The binder covered a patch of a DUF3343 domain-containing protein from Oceanirhabdus, where a helix, neighboring strands and loops present a mixture of polar, aromatic and positively charged side chains.

The target sequence, possibly one domain of the protein, was: MINEVEYIVILASNNYASLLYKKLLGRKCKITFISAPRSIARSCKKAIKFYKRDLNIVKQEIKNNKLKSKGIYKIEIKNKKINYVLVG

The starting design, an 87-residue minibinder, was: GSGSSSDEEAFEAIVDRAFDQAEREFERYVAENGDSLSKEEIAREFARQKEDRFKREIRKYGSSSFARQAIRNFKDFFLILLPALLQ

A model of the two together, with the target as the first chain:
């Protein structure tokens, strides 16, 4: 299996997260709508998980739709532990 | 001036709480009705039942393009959530 780096983006509101999700589906991105990890957001926040190949598309859609982002995080696995690294 | 950043943040928090409350209610609704309705029908019926309350909560704090967008996205939110809940 191809081991591809994954990212998550957290939006300022779940309304923004829903809108971004629909836009990224329209761009044919492979994405998952998830609850944001508790280590980086409150439990009521939704987030979108996506692959590195779509990072520029995600940034573009956020900018084009004037969405308010709380952050884009790279998902890293070190010593069988998951870490979230703020990248944008 | 009109439209301060603190008012916008308060409004976003209200929308988030309303969506979170509705999500928890939706989970129960799906559990109670999942065998008797199609997936799309479940999401649409739930949204219809809760739409008036959601509109009232949003209108307390603003009537703007964001508020109108939030109302339109309310139904779509549950369509997006439904696959995750049933998988």
């Amino acid at each position: 299996m191809i081991n591809e780096v994954e990212y998550i983006v957290i939006l300022a509101s779940n309304n923004y997260a829903s809108l971004l999700y629909k836009k990224l589906l329209g761009r044919k991105c492979k994405i998952t709508f998830i609850s944001a990890p508790r280590s980086i957001a409150r439990s009521c926040k939704k987030a979108i998980k996506f692959y590195k190949r779509d990072l520029n598309i995600v940034k573009q859609e956020i900018k084009n739709n004037k969405l308010k982002s709380k952050g884009i995080y790279k998902i890293e696995i070190k010593n069988k532990k998951i870490n979230y690294v703020l990248v944008g | 001036g009109s439209g301060s950043s603190s008012d916008e943040e308060a409004f976003e928090a209200i929308v988030d709480r309303a969506f979170d409350q509705a999500e928890r209610e939706f989970e129960r609704y799906v559990a109670e009705n999942g065998d008797s309705l199609s997936k799309e029908e479940i999401a649409r019926e739930f949204a219809r039942q809760k739409e008036d309350r959601f509109k009232r909560e949003i209108r307390k704090y603003g009537s703007s393009s964001f508020a109108r967008q939030a109302i339109r996205n309310f139904k779509d939110f549950f369509l997006i959530l439904l696959p995750a809940l049933l998988q």

Every structure and every effect on binding here is a computational judgment, not a measurement. The binder met the target through helices 1 and 3. Each design was built on and compared with the best one so far, called the parent. Residues belong to the binder unless marked as the target's.

The first design combined Q69M and A70V in helix 3. Q69 had hydrogen-bonded to target N15, which A70 only grazed. In this binder, the pair reduced predicted binding. No reliable complex emerged, perhaps partly because methionine cannot reproduce an amide's hydrogen bonding.

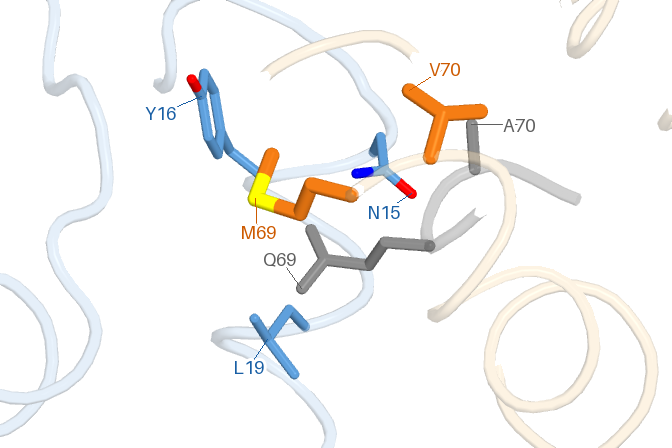
Q69M and A70V near target N15, Y16 and L19, with old side chains gray, new ones orange and target residues blue. Each close-up shows one of several predicted models, with close polar atoms joined by dashes; the discussion ignores those that don't recur across predictions.

E9R in helix 1 and A84Q in helix 3 replaced residues with no steady target contact. Computationally, this design bound far more favorably and became the parent. Q84 packed against target I34, while R9 found no lasting partner. Elsewhere, E12 hydrogen-bonded to target Y16, and V15 and F19 settled against target N15, as F66 lost its packing and D16 its hydrogen bond. Glutamine's longer reach may have extended the interface, but neither substitution was tested alone.

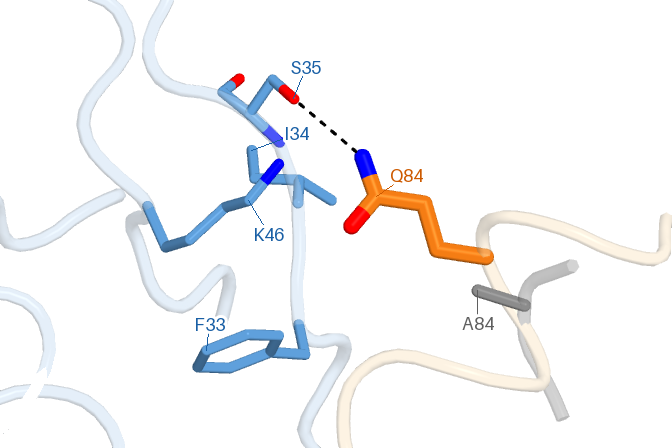
A84Q beside target F33, I34, S35 and K46.

Next came A70K, R72W, N73H and Q84H. A70 and R72 had brushed target N15 and K22, N73 had hydrogen-bonded to target N15 and S18, and Q84 had rested on target I34. Our calculations indicated that the set strongly disfavored complex formation. The binder could not be placed reliably, possibly because bulkier side chains crowded the target helix.

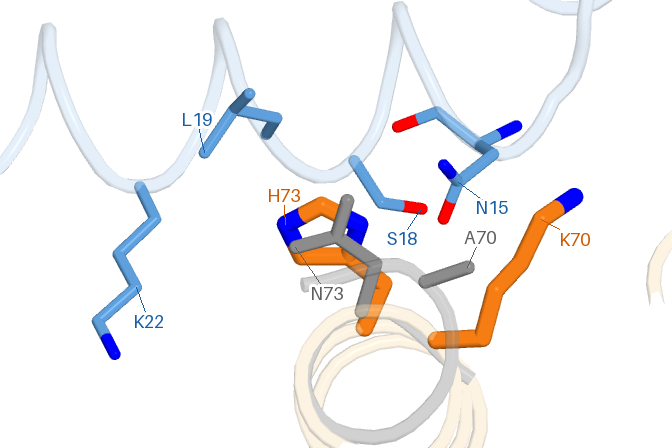
N73H and A70K beside target N15, S18, L19 and K22.

A70L, F77A, I80P and L81F also fell in helix 3. F77 had packed against target N14, S18, F33 and K46, and I80 against target S18, Y21 and F33; the others made only glancing contact. Together they sharply reduced predicted binding, leaving no dependable pose. Losing an aromatic ring and inserting a helix-breaking proline are both plausible causes.

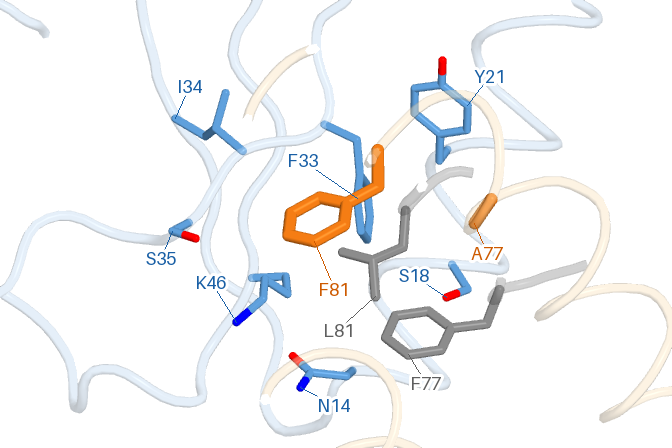
F77A and L81F near target S18, Y21, F33 and K46.

Another design carried V15Y, D16H, I80F and Q84N. V15 had lain against target N15 and D16 had skimmed target S13 and N14, while I80 and Q84 met target F33 and I34. Computationally, it bound far less favorably than the parent. Its placement was uncertain, and the new rings may have been too large for their sites.

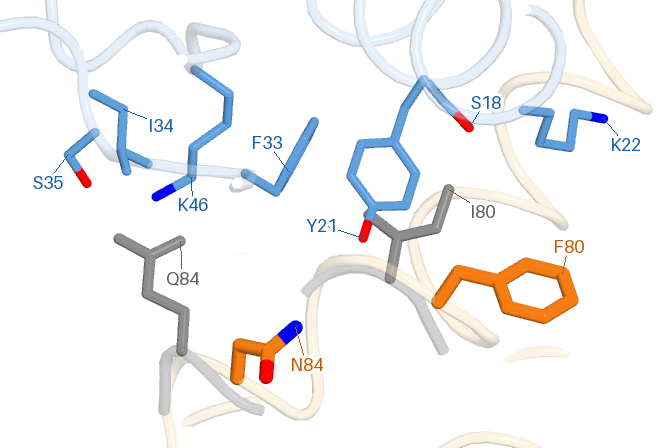
Q84N and I80F, overlaid on the parent's pose, near target Y21, F33 and I34.

Q69M, D76G, F77Y and I80T followed. Q69 now lay on target L19, D76 formed a salt bridge with target K22, and F77 and I80 shared target S18 and F33. Our calculations indicated that these substitutions weighed heavily against complex formation. No convincing arrangement was found. Glycine removes the charge and tends to loosen helices, though any of the changes could have contributed.

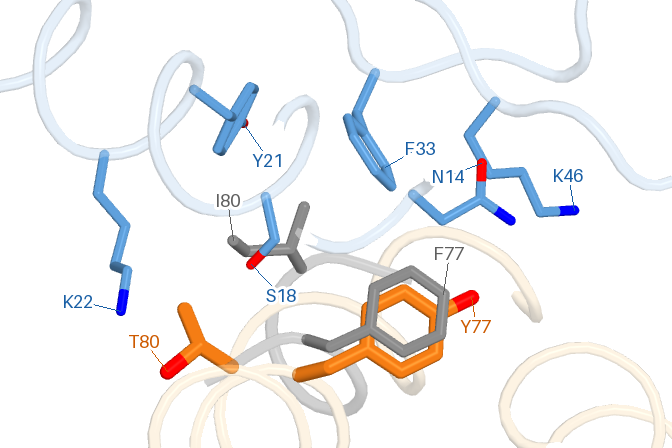
F77Y and I80T near target S18, Y21, K22 and F33.

E23L was tried with N73Y, F77L and Q84M. In helix 1, E23 had hydrogen-bonded to target N14 and paired with target K46; the others' partners included target N15, F33 and I34, respectively. In this binder, predicted binding fell steeply. The pose was unresolved, perhaps because the replacements could not satisfy the target's asparagines and lysine.

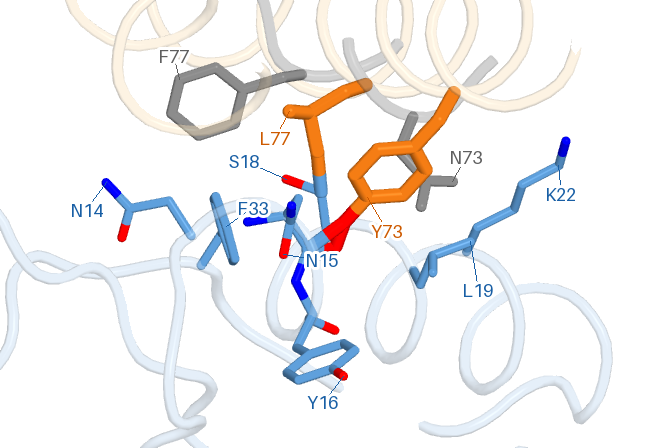
F77L and N73Y near target N14, N15, S18 and F33.

The next design held E12M, F19N, I80Y and Q84F. E12 had bonded to target Y16 and K68, F19 had covered target N14 and N15, and I80 and Q84 had reached the target strand. Computationally, it compared very unfavorably with the parent and had no trustworthy pose. Helix 1 gave up a charge and a ring while helix 3 gained bulk, and either might account for this.

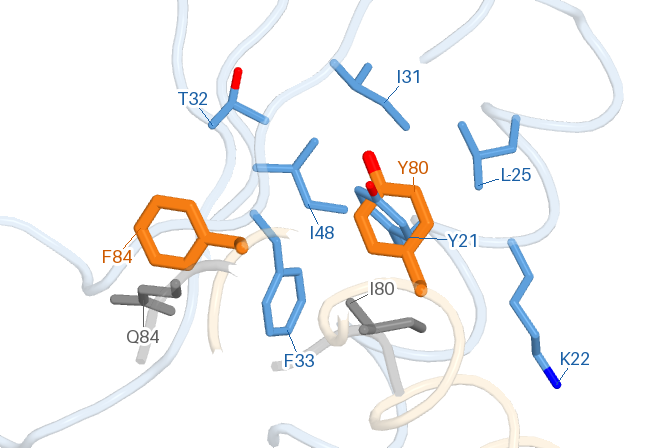
I80Y and Q84F, overlaid on the parent's pose, near target Y21, L25 and F33.

S6A, D16E, R59G and I71V spanned all three helices. Only D16 had touched the target, lightly, at its S13 and N14. Our calculations indicated that the set favored complex formation, and it was carried forward. E16 formed a salt bridge with target K45, although E23 lost its hydrogen bond to target N14. Glutamate's extra methylene probably helped it reach the lysine, but the gain belongs to the whole set.

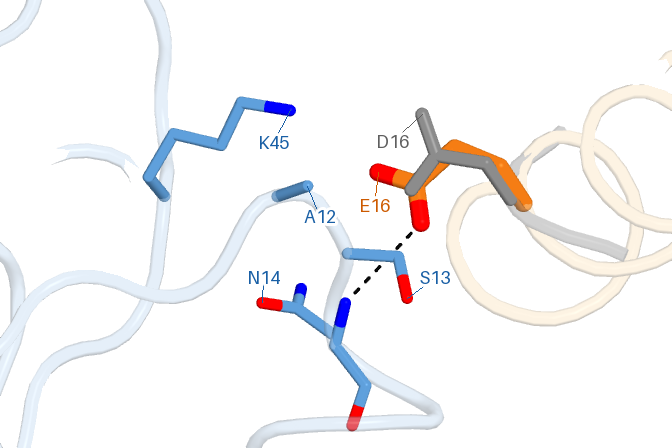
D16E beside target A12, S13, N14 and K45.

A67M and L79E changed helix 3 residues that had no stable target partner. The pair greatly reduced predicted binding. No reliable complex was obtained, and the parent's contacts do not explain why.

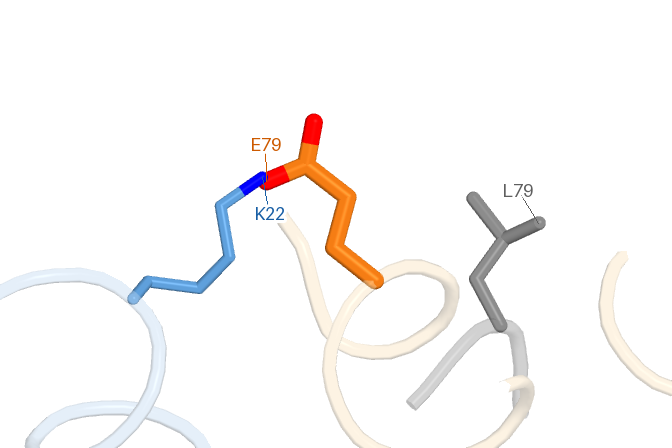
L79E, overlaid on the parent's pose, near target K22.

V15I and E23A altered helix 1, where V15 had packed against target N15 and E23 had paired with target K46. Computationally, this design bound much less favorably than the parent. I15 kept its packing, but A23 merely grazed target N14. The missing salt bridge seems the likelier cause, and a new one between D20 and target K45 apparently did not compensate.

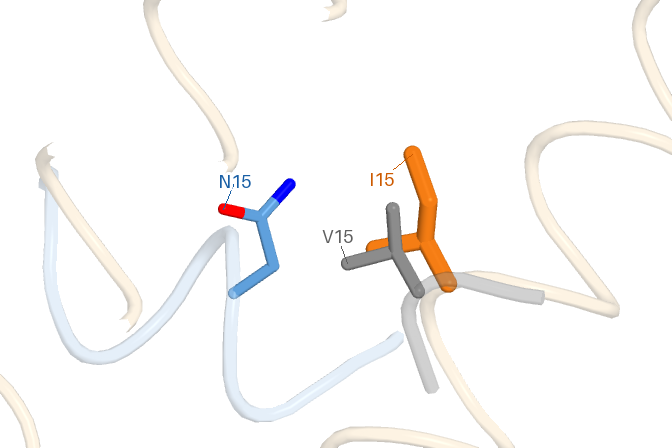
V15I beside target N15.

D20Q, Q21E, S63N and L79E came next. Of the old residues, only D20 had reached the target, brushing its N14. Our calculations indicated that this combination favored complex formation, making it the parent. None of the new side chains held a target contact, so the effect was probably indirect. E23 regained its hydrogen bond to target N14, and target S18 gained a backbone hydrogen bond with F77 and packing from L81. Meanwhile, E16 lost its salt bridge and I80 drew away. Tolerance of L79E here suggests A67M was the earlier problem, though the accompanying substitutions differed.

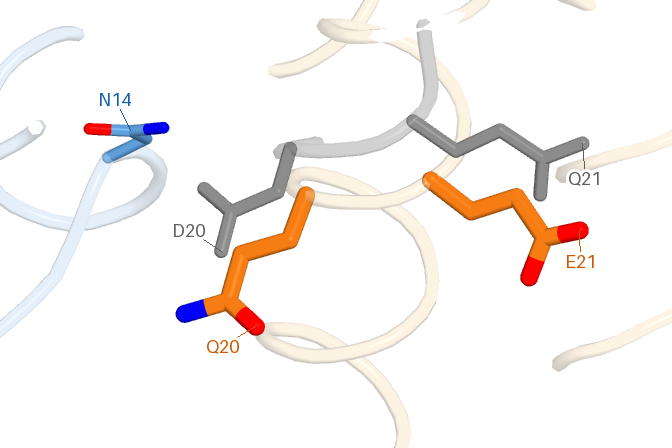
D20Q and Q21E near target N14.

V15A, F77Y, I80A and L85Y were then combined. V15 had met target N15, F77 target N14, S18 and F33, and L85 target F33, I34 and K46; I80 now only skimmed target K22. In this binder, the set severely weakened predicted binding, and placement became uncertain. Added hydroxyls may suit these packing sites poorly, although neither tyrosine was isolated.

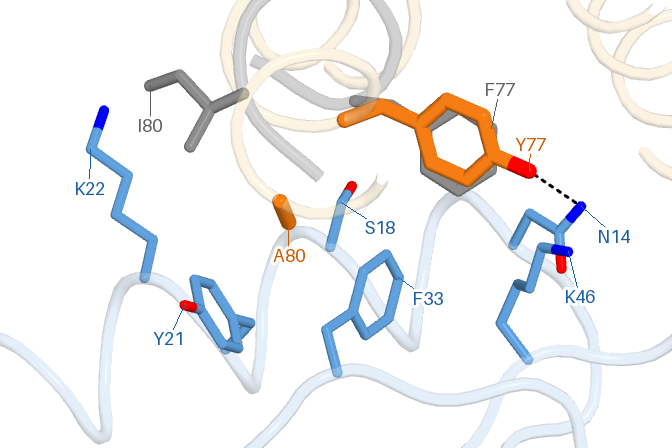
F77Y and I80A near target N14, S18, K22 and F33.

Another design brought F66S, N73I, F77S and L81T into helix 3. F66 had grazed target N15, N73 had hydrogen-bonded to it, and F77 and L81 had covered target S18 and F33. Computationally, it bound far less favorably, with no settled pose. It probably suffered from swapping a hydrogen-bonding amide for hydrocarbon and large nonpolar groups for small polar ones.

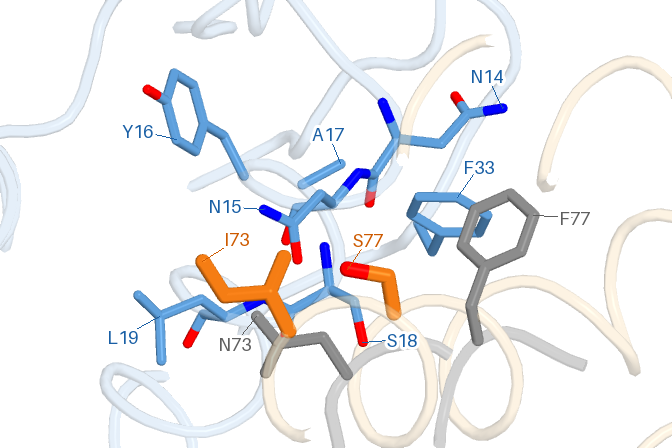
F77S and N73I, overlaid on the parent's pose, near target N15, S18 and F33.

I42L in helix 2 was paired with D76L. I42 had no regular target contact, whereas D76 had formed a salt bridge with target K22. Our calculations indicated that the pair strongly disfavored complex formation. L76 scarcely reached target S18, and N73 and F77 lost their bonds with that serine. R72 sat close to target K22, suggesting repulsion that the aspartate no longer offset.

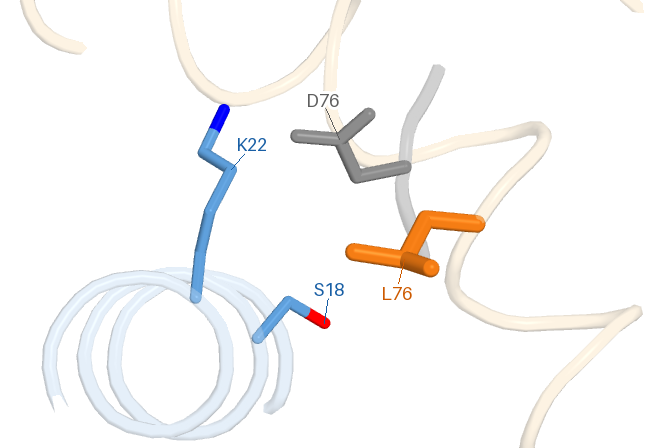
D76L beside target S18 and K22.

D76L was also tried with E8Q, at a helix 1 position lacking any steady target contact. In this binder, the pair reduced predicted binding. Q8 brushed target Y16 and L76 packed against target S18, but the salt bridge and the same backbone hydrogen bonds were gone. The shared losses implicate D76L, although the penalty was smaller here.

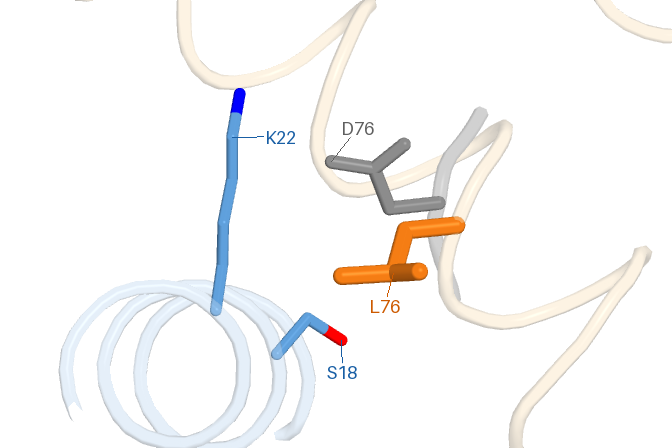
D76L with target S18 and K22.

D76L, L81Q, L82A and L85S changed the end of helix 3. D76 had paired with target K22, L81 and L85 had packed around target F33, and L82 had touched it lightly. Computationally, this design bound far less favorably than the parent. It could not be positioned with confidence, plausibly because removing the leucines compounded the loss of the salt bridge.

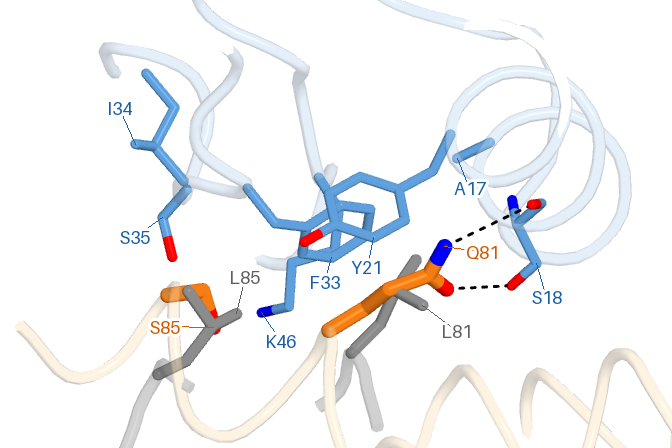
L81Q and L85S near target Y21, F33, I34 and K46.

The best design overall carried E9R and A84Q, then S6A, D16E, R59G and I71V, then D20Q, Q21E, S63N and L79E. Its interface was modelled with confidence, and its predicted binding was far better than the starting design's.

Its sequence was: GSGSSADERAFEAIVERAFQEAEREFERYVAENGDSLSKEEIAREFARQKEDRFKREIGKYGNSSFARQAVRNFKDFFEILLPQLLQ

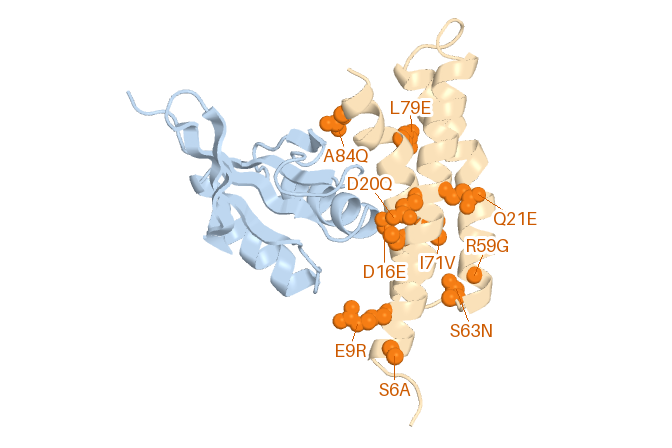
The final complex, with the target pale blue, the binder pale orange and side chains that differ from the start as orange spheres.

For this target, the predictions favor acidic side chains facing its lysines: E12 at target K68, E23 at target K46 and, with the clearest support, D76 at target K22. Along the target helix, they favor a compact amide at 73 to hydrogen-bond with target N15, with V15 and F19 packed alongside and E16 reaching the backbone of target N14. Around target F33, they favor nonpolar F77, L81 and L85, bordered by Q84, which ended up hydrogen-bonded to target Y21. Because the substitutions came in groups, these individual preferences remain inferences. The predictions argue against replacing those acids with hydrocarbon, making the nonpolar cluster smaller or more polar, crowding the interface with new rings, or putting proline or glycine into helix 3.